# Minibinder variants against the HTH crp-type domain-containing protein of *Listeria booriae*

The target is the HTH crp-type domain-containing protein from *Listeria booriae*.

Target sequence: MSENHFFPDFTQQTDLMELLRGAVGFSDFSHEQRIKKGETFTRENISNFLFRIESGTVQFGYIKDRQFIFQFFLQPGDFLTLPEYSEDLPAEGCYIALNDVSGWVVDMAFVQEVLNERDPKNYIMMEHFLRTRRKFFRASIRANLEAKQRVYFCILILIEIGFRQSKNSVELPEFVTHDVLATMANVSKSLVLSVVKFLRESEMLASNKKPWVILDLNRYMLLMAEERIPTKSAV

Starting binder sequence: MRSEFDDYLAEQYQFAESLEGEAREEFMEATSDAFDFFDDLFNERGDEMFQEFIDEMLEMYKEYEEKREALLEKYGLFMLETAN

Predicted starting complex, target first:
Amino acid sequence: MSENHFFPDFTQQTDLMELLRGAVGFSDFSHEQRIKKGETFTRENISNFLFRIESGTVQFGYIKDRQFIFQFFLQPGDFLTLPEYSEDLPAEGCYIALNDVSGWVVDMAFVQEVLNERDPKNYIMMEHFLRTRRKFFRASIRANLEAKQRVYFCILILIEIGFRQSKNSVELPEFVTHDVLATMANVSKSLVLSVVKFLRESEMLASNKKPWVILDLNRYMLLMAEERIPTKSAV
Amino acid sequence: MRSEFDDYLAEQYQFAESLEGEAREEFMEATSDAFDFFDDLFNERGDEMFQEFIDEMLEMYKEYEEKREALLEKYGLFMLETAN
Repeated sequence: MSENHFFPDFTQQTDLMELLRGAVGFSDFSHEQRIKKGETFTRENISNFLFRIESGTVQFGYIKDRQFIFQFFLQPGDFLTLPEYSEDLPAEGCYIALNDVSGWVVDMAFVQEVLNERDPKNYIMMEHFLRTRRKFFRASIRANLEAKQRVYFCILILIEIGFRQSKNSVELPEFVTHDVLATMANVSKSLVLSVVKFLRESEMLASNKKPWVILDLNRYMLLMAEERIPTKSAV
Repeated sequence: MRSEFDDYLAEQYQFAESLEGEAREEFMEATSDAFDFFDDLFNERGDEMFQEFIDEMLEMYKEYEEKREALLEKYGLFMLETAN
């Protein structure tokens, strides 16, 4: 029995795509689709269908004064929308593809019907909301950091979704650039250049390498502690 | 070598970021085009300095400086040189 007696054990949840593929009519209500790097969507544009990411990465955020305000990433296995996903966001929700994205498009009414039949206790939706709540909480923590600390925190996010090369090194996602980092942290390009230069000179970040590589994760985590940046990992 | 270019371009970004309106946009674009070129070049060639690498850097530097001088003249601006 999990420690969280009042919540379902989410490790036992059936994958929504398995349920959809197994349902009568799936082939009539679905298709594969690609999204090009840089394409932008609003919630209004995508509210009529479910999109399950199979490859690639999407930024989620909102628009303020014609500027995109980053919140979090959506990865393979995530959905851009779900049935009855909150319509009450206080700003225009916006999705931007960071690289070429592919996935499944499924009619939202069909998804809702399958969920009503196969997940009557709403475990799949509950898991989604809890996961999304955690992502928004991290966005809130980031927004209350100082500018340099925001850059460090954003690199920590990139480390978490990167590829571990050893106990102490991580390759960051291929889409990582100074521009992406400036957007994530909502800071100037000049500050990003300064932070990246410092990390390269201190040998925490590899010089002259693409994709970017964190050479010394242990030292990076010590830097996070010195900067008083929350680093709690899920256990 | 990368460190020196990073310092230079950070100063150019600070200048561009201090501007407003159309001038800000054009200086930011020119600085970003130069940065992207140098960043790609360093990532592809590493720290080694071969003649062809130096030639590519010099050509792009000249192109960027011409663009930058044109923008300074267009907007009636100048930028003081800083010590190395």

All structures here are computed models, and the effects on binding are predictions that no experiment has tested.

## Q14N and D39Q

The first variant combines Q14N in binder helix 1 with D39Q in helix 2, and it ranks worse than the starting design. Originally, Gln14 grazes target Ser190, while Asp39 lies at the edge of target His178 and Arg200. The variant cannot be placed reliably on the target, so its contacts are unknown. Removing a negative charge near Arg200 may be costly, but the two mutations cannot be judged separately.

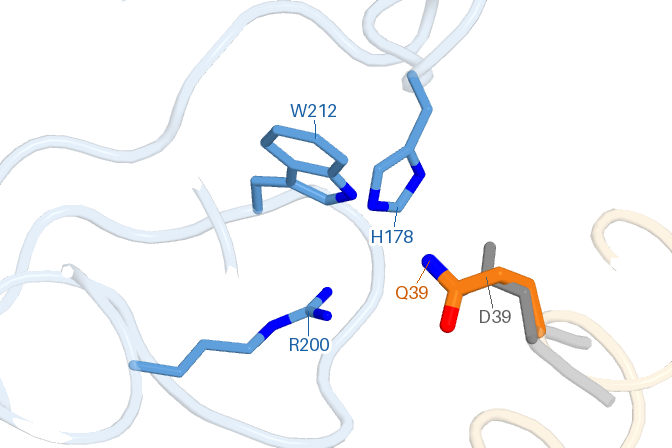
D39Q, with the variant superposed on the starting pose, shows the old side chain in gray, the new one in orange and target His178, Arg200 and Trp212 in blue. The close-ups each come from a single predicted structure, whose polar contacts are dashed; the text follows the consensus of the predictions, so the two can differ.

## A10I

With A10I in helix 1, predicted affinity rises sharply. Alanine rests against target Leu193, whereas isoleucine reaches both Leu193 and Ser194, and binder Asp6 now also leans on target Lys197. The larger, branched hydrophobic side chain probably fills space along this target helix that a methyl group leaves empty. This variant becomes the incumbent, the best design so far and the background for further mutation.

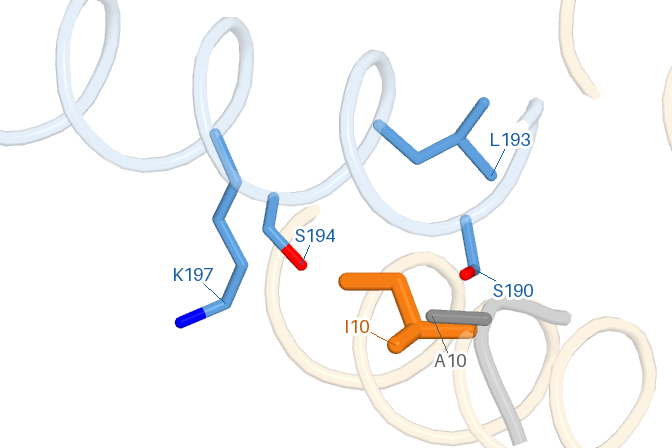
A10I is shown beside target Ser190, Leu193, Ser194 and Lys197.

## G46K

G46K, in helix 2, makes the modelled interaction much weaker. Gly46 only brushes target Asn208, and lysine finds no lasting partner. The site may have little room for a side chain, or may depend on a backbone shape that glycine adopts most easily.

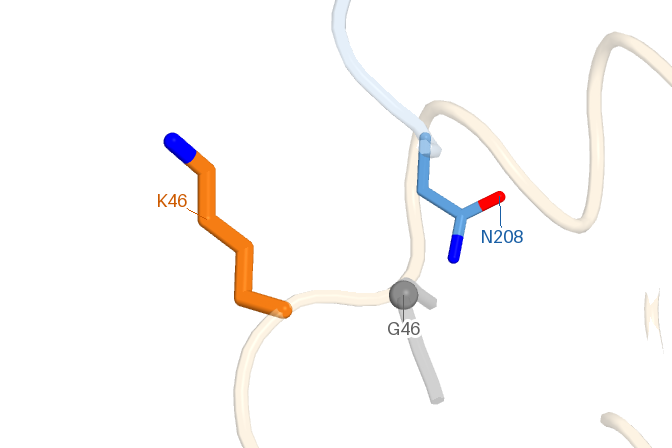
G46K is shown next to target Asn208.

## N43D

Predicted affinity is essentially unchanged by N43D in helix 2. Asn43 lies against target Asn208 and Lys210 and hydrogen-bonds to the backbone of target Lys209. Aspartate keeps the Lys210 contact, bonds to Lys209 backbone to backbone, and adds a salt bridge to target Arg200 and a hydrogen bond to target Trp212. The cost of stripping water from a charged group may offset these additions. The incumbent retains Asn43.

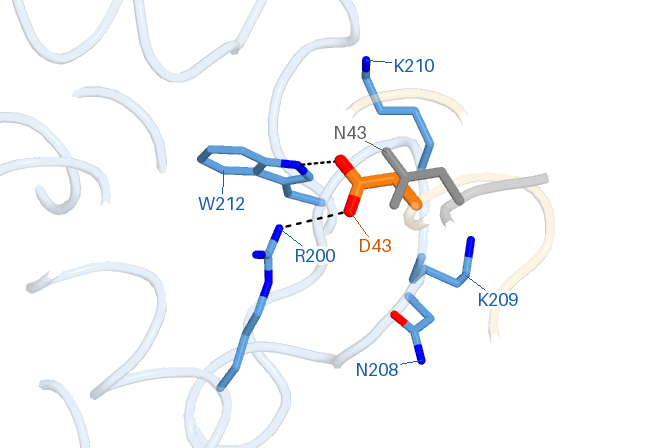
N43D appears among target Arg200, Asn208, Lys209, Lys210 and Trp212.

## G46I

The helix 2 mutation G46I comes out far behind in the prediction. Where glycine sits lightly against target Asn208, isoleucine leaves the binder without a dependable docked position. A long charged residue and a branched hydrophobic one both fare badly here, which suggests that glycine's small size or backbone freedom is what matters.

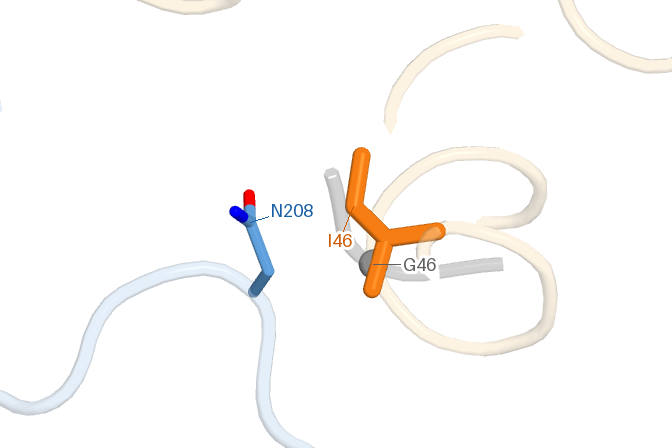
G46I is shown with target Asn208.

## E17A

Predicted affinity falls steeply with E17A in helix 1. Glu17 rests on target Ser188 and hydrogen-bonds to the backbone of target Lys189 and Ser190, as well as to the Ser190 side chain. These residues lie where a loop enters a helix, a place where exposed backbone NH groups typically welcome a carboxylate. Alanine keeps none of these contacts, which likely explains the loss. Elsewhere, binder Phe35 meets target Lys189, and binder Asp36 approaches the similarly charged target Asp179.

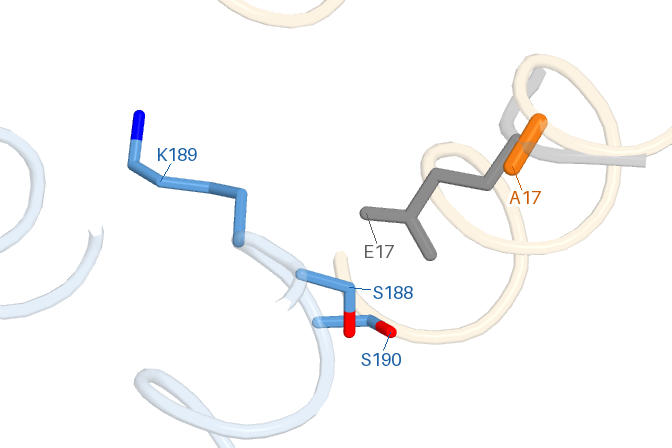
E17A faces target Ser188, Lys189 and Ser190.

## E17N

At the same position, E17N ranks far worse than the incumbent. Asparagine merely skims target Ser188 and loses glutamate's hydrogen bonds to Lys189 and Ser190. Again binder Phe35 settles against target Lys189, and binder Asp36 nears target Asp179. Polarity alone seems insufficient, with the site probably requiring glutamate's reach, its charge or both.

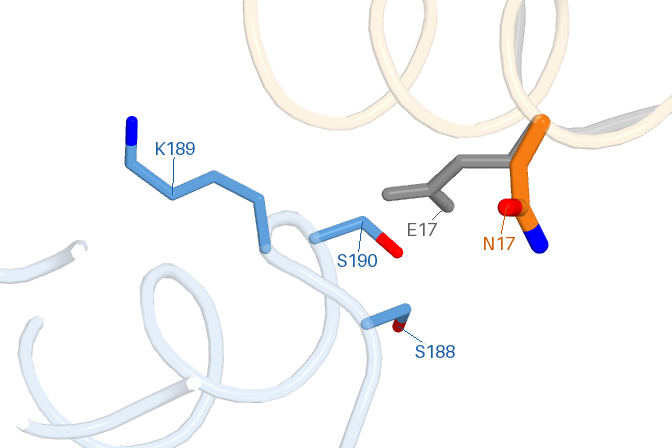
E17N is drawn with target Ser188, Lys189 and Ser190.

## S3Y and D47T

Pairing S3Y in helix 1 with D47T in helix 2 weakens the modelled interaction. Ser3 hydrogen-bonds to target Glu201, whereas tyrosine lies across target Lys197 and Glu201 and bonds to Ser207. Thr47 loses the hydrogen bond that Asp47 makes to target Asn208, and binder Asp6 no longer presses on Lys197. The new aromatic contacts apparently fail to repay these losses, although neither mutation can be blamed alone.

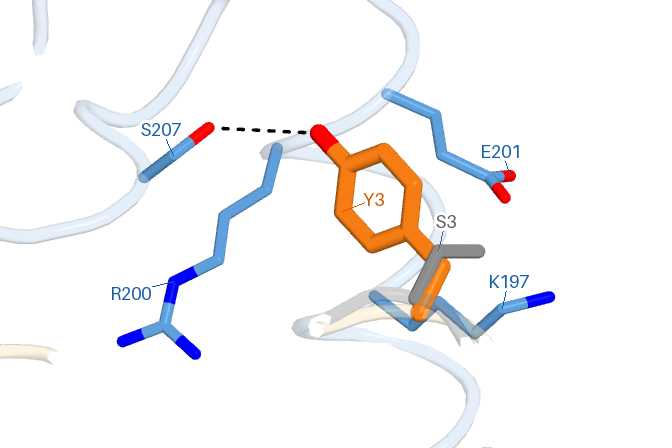
S3Y is shown near target Lys197, Arg200, Glu201 and Ser207.

## D7Q and D39S

The variant carrying D7Q in helix 1 and D39S in helix 2 falls far behind in the prediction. Gln7 still touches target Lys197 but cannot reproduce the salt bridge of Asp7, and Ser39 gives up a marginal approach to target His178 and Arg200. Binder Asn43 also loses its bond to the backbone of target Lys209, while binder Phe35 gains contact with target Lys189. Removing two acids opposite basic residues plausibly explains the result, though their shares are unresolved.

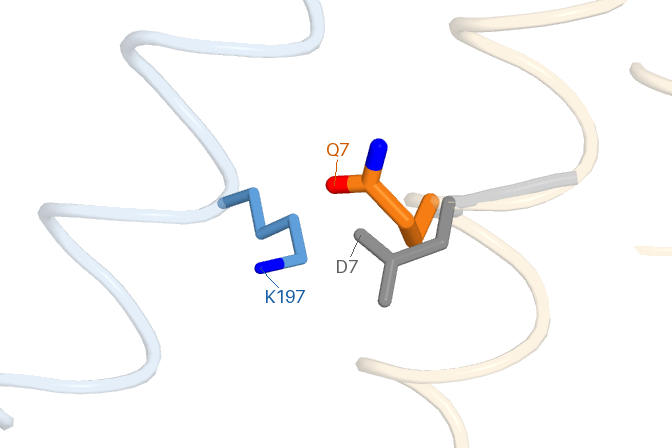
D7Q sits opposite target Lys197.

## Y13E

Y13E in helix 1 brings a large fall in predicted affinity. Tyr13 spreads over target Lys189, Ser190 and Leu193 and hydrogen-bonds to Lys189. With glutamate, no trustworthy arrangement of the complex emerges. Although an acid could in principle pair with the lysine, it presumably cannot replace the ring's broad contact with the leucine and its neighbours.

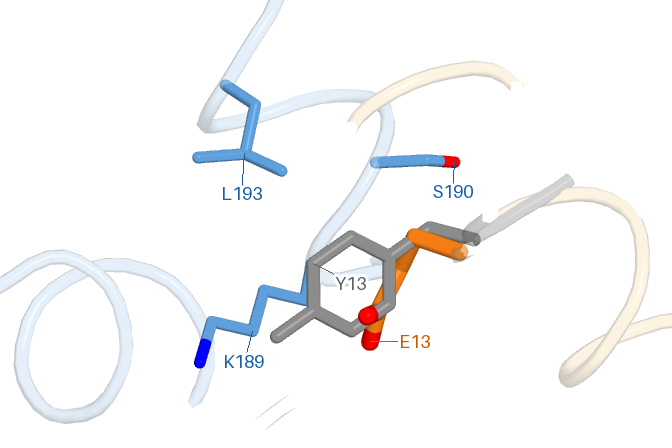
Y13E is shown with target Lys189, Ser190 and Leu193.

## Q14Y and M28G

Together, Q14Y in helix 1 and M28G in helix 2 rank far worse. Gln14 and Met28 make only glancing contact with target Ser190 and Lys189, respectively, and the variant's placement is too uncertain to interpret. Tyrosine might crowd the interface or glycine might loosen the helix, but the contacts do not establish either explanation.

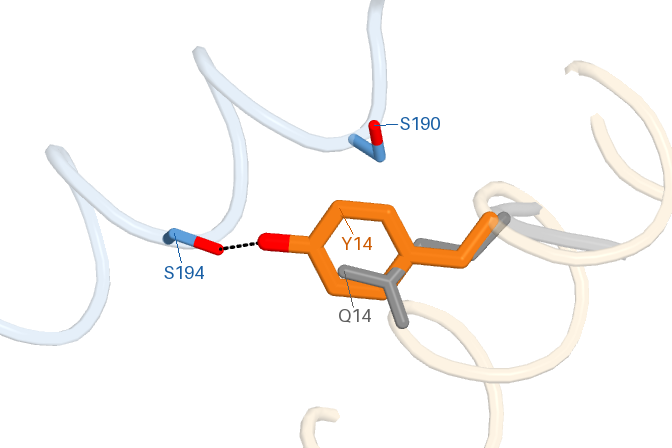
Q14Y appears beside target Ser190 and Ser194.

## S3F and I10A

The modelled interaction gets much weaker when helix 1 carries S3F and I10A. Phenylalanine lacks the hydroxyl with which Ser3 can bond to target Glu201, and alanine removes the bulk that Ile10 sets against target Leu193 and Ser194. No reliable complex is obtained. Reversing the favorable A10I mutation probably contributes, while the effect of Phe3 itself remains unknown.

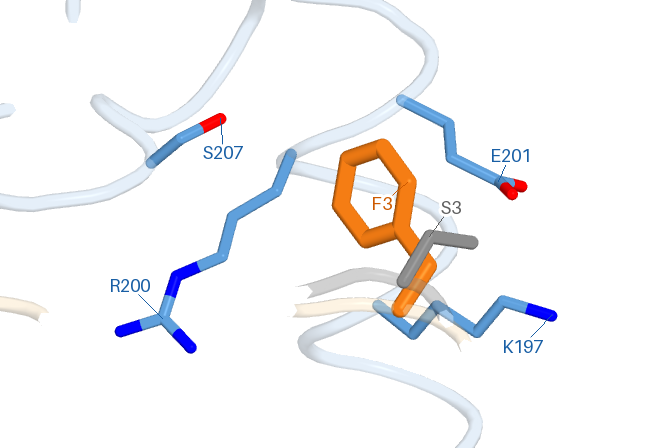
S3F is drawn near target Lys197, Arg200, Glu201 and Ser207.

## F35Y and D40G

F35Y and D40G, both in helix 2, come out about level with the incumbent in the prediction. Either aromatic residue at position 35 rests on target His178 and Leu193, and position 40 has no persistent partner before or after. Binder Met28 gains contact with target Lys189 and binder Asp39 forms a salt bridge with target Arg200, but binder Tyr13 loses its hydrogen bond to Lys189. These shifts may cancel, and neither mutation is kept.

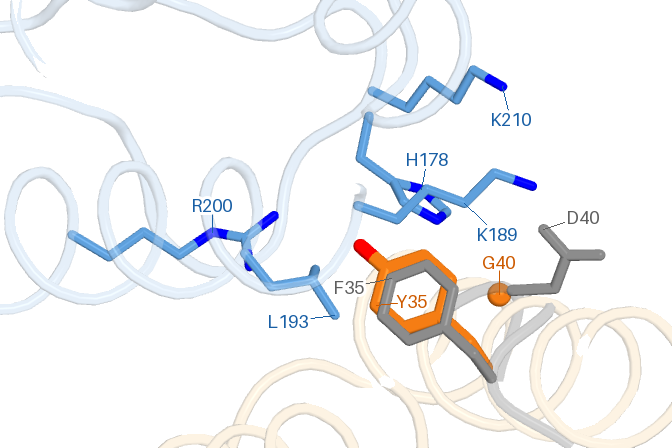
F35Y and D40G are shown with target His178, Lys189, Leu193, Arg200 and Lys210.

## D36N

Predicted affinity rises with D36N in helix 2. Neither aspartate nor asparagine holds a stable contact with the target, but binder Asp39, about a turn away, now forms a salt bridge with target Arg200. The benefit therefore seems indirect. That bridge also appears in the preceding variant without a net gain, so reduced repulsion from target Asp179, which Asp36 approaches in some models, may contribute. D36N joins A10I in the new incumbent.

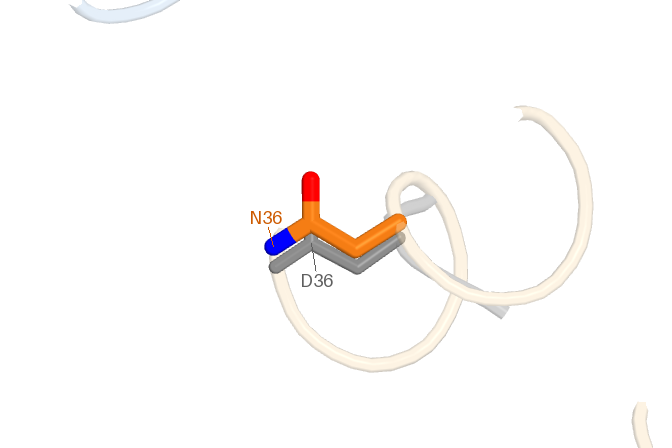
D36N is shown on the binder, with no target residue near enough to be drawn.

## E17Y and M28Y

Combining E17Y in helix 1 with M28Y in helix 2 leaves the variant far behind in the prediction. Tyr17 lies on target Ser188 and keeps a bond to the Lys189 backbone, but loses glutamate's bonds to Ser190. Tyr28, like methionine, stays peripheral, grazing target Asp179 and Lys189. Binder Phe35 gains contact with Lys189, while binder Asp6 and Asp39 lose their interactions with target Lys197 and Arg200, respectively. Losing Glu17 is a likely cause, given the earlier single mutations, though Tyr28 may contribute.

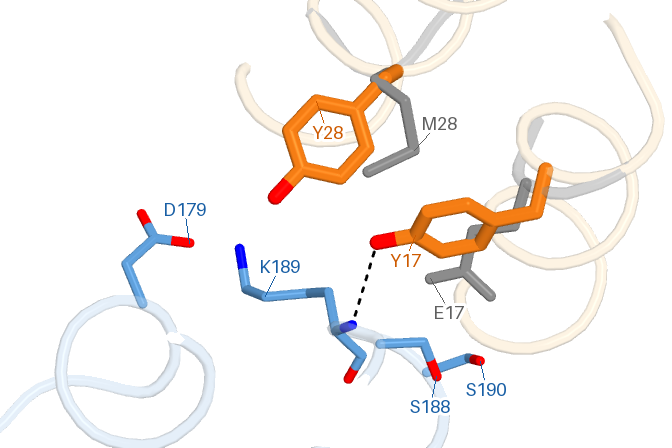
E17Y and M28Y appear alongside target Asp179, Ser188, Lys189 and Ser190.

## E17G

With E17G in helix 1, the modelled interaction weakens greatly. Glycine has no side chain to bond with target Lys189 and Ser190, and the bridge from binder Asp39 to target Arg200 also disappears. Binder Phe35 again picks up contact with Lys189. Glycine may destabilize the helix, but the missing carboxylate is the explanation common to every replacement here.

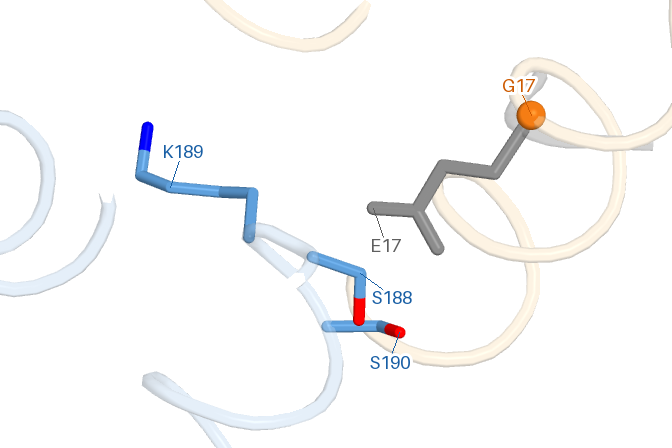
E17G is shown opposite target Ser188, Lys189 and Ser190.

## L9F and F50D

The variant with L9F in helix 1 and F50D in a binder loop ranks better than the incumbent. Phe9, like leucine before it, only brushes target Leu193, and position 50 makes no sustained target contact in either form. The contacts do not explain the improvement, and neither mutation can take the credit alone. Both are retained.

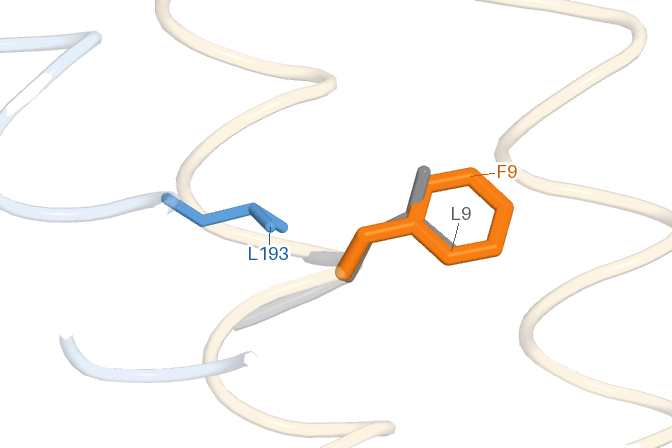
L9F is shown beside target Leu193.

## The design carrying L9F, A10I, D36N and F50D

This last variant is the best of the series. It ranks far better than the starting design, and its interface is predicted with confidence.

Final binder sequence: MRSEFDDYFIEQYQFAESLEGEAREEFMEATSDAFNFFDDLFNERGDEMDQEFIDEMLEMYKEYEEKREALLEKYGLFMLETAN

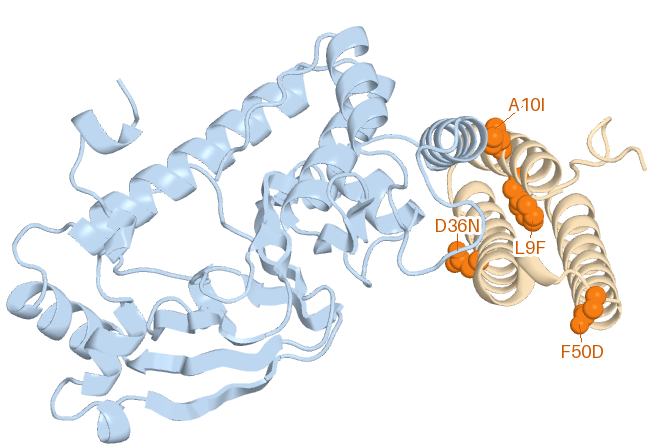
The final complex shows the target in pale blue and the binder in pale orange, with side chains that differ from the start as orange spheres.

## What the predictions favor

The predictions favor hydrophobic packing around target Leu193, supplied by isoleucine at binder position 10, tyrosine at 13 and an aromatic ring at 35. Beside this patch, they strongly favor glutamate at binder position 17, hydrogen-bonded to target Lys189 and Ser190.

Acids suit binder positions 7 and 39, where they pair with target Lys197 and Arg200, whereas neutral asparagine is preferred to aspartate at 36. Short polar residues complete the interface: binder Ser3, Asn43 and Asp47 bond to target Glu201, the Lys209 backbone and Asn208, respectively. Binder Phe9 and Asp50 are favored as a pair, for reasons that remain unclear.

In the binder, the models argue against replacing Glu17, exchanging Tyr13 for an acid, shrinking Ile10, removing the acids at 7 and 39 together, or putting a bulky residue in place of Gly46. An extra salt bridge alone does not guarantee higher predicted affinity.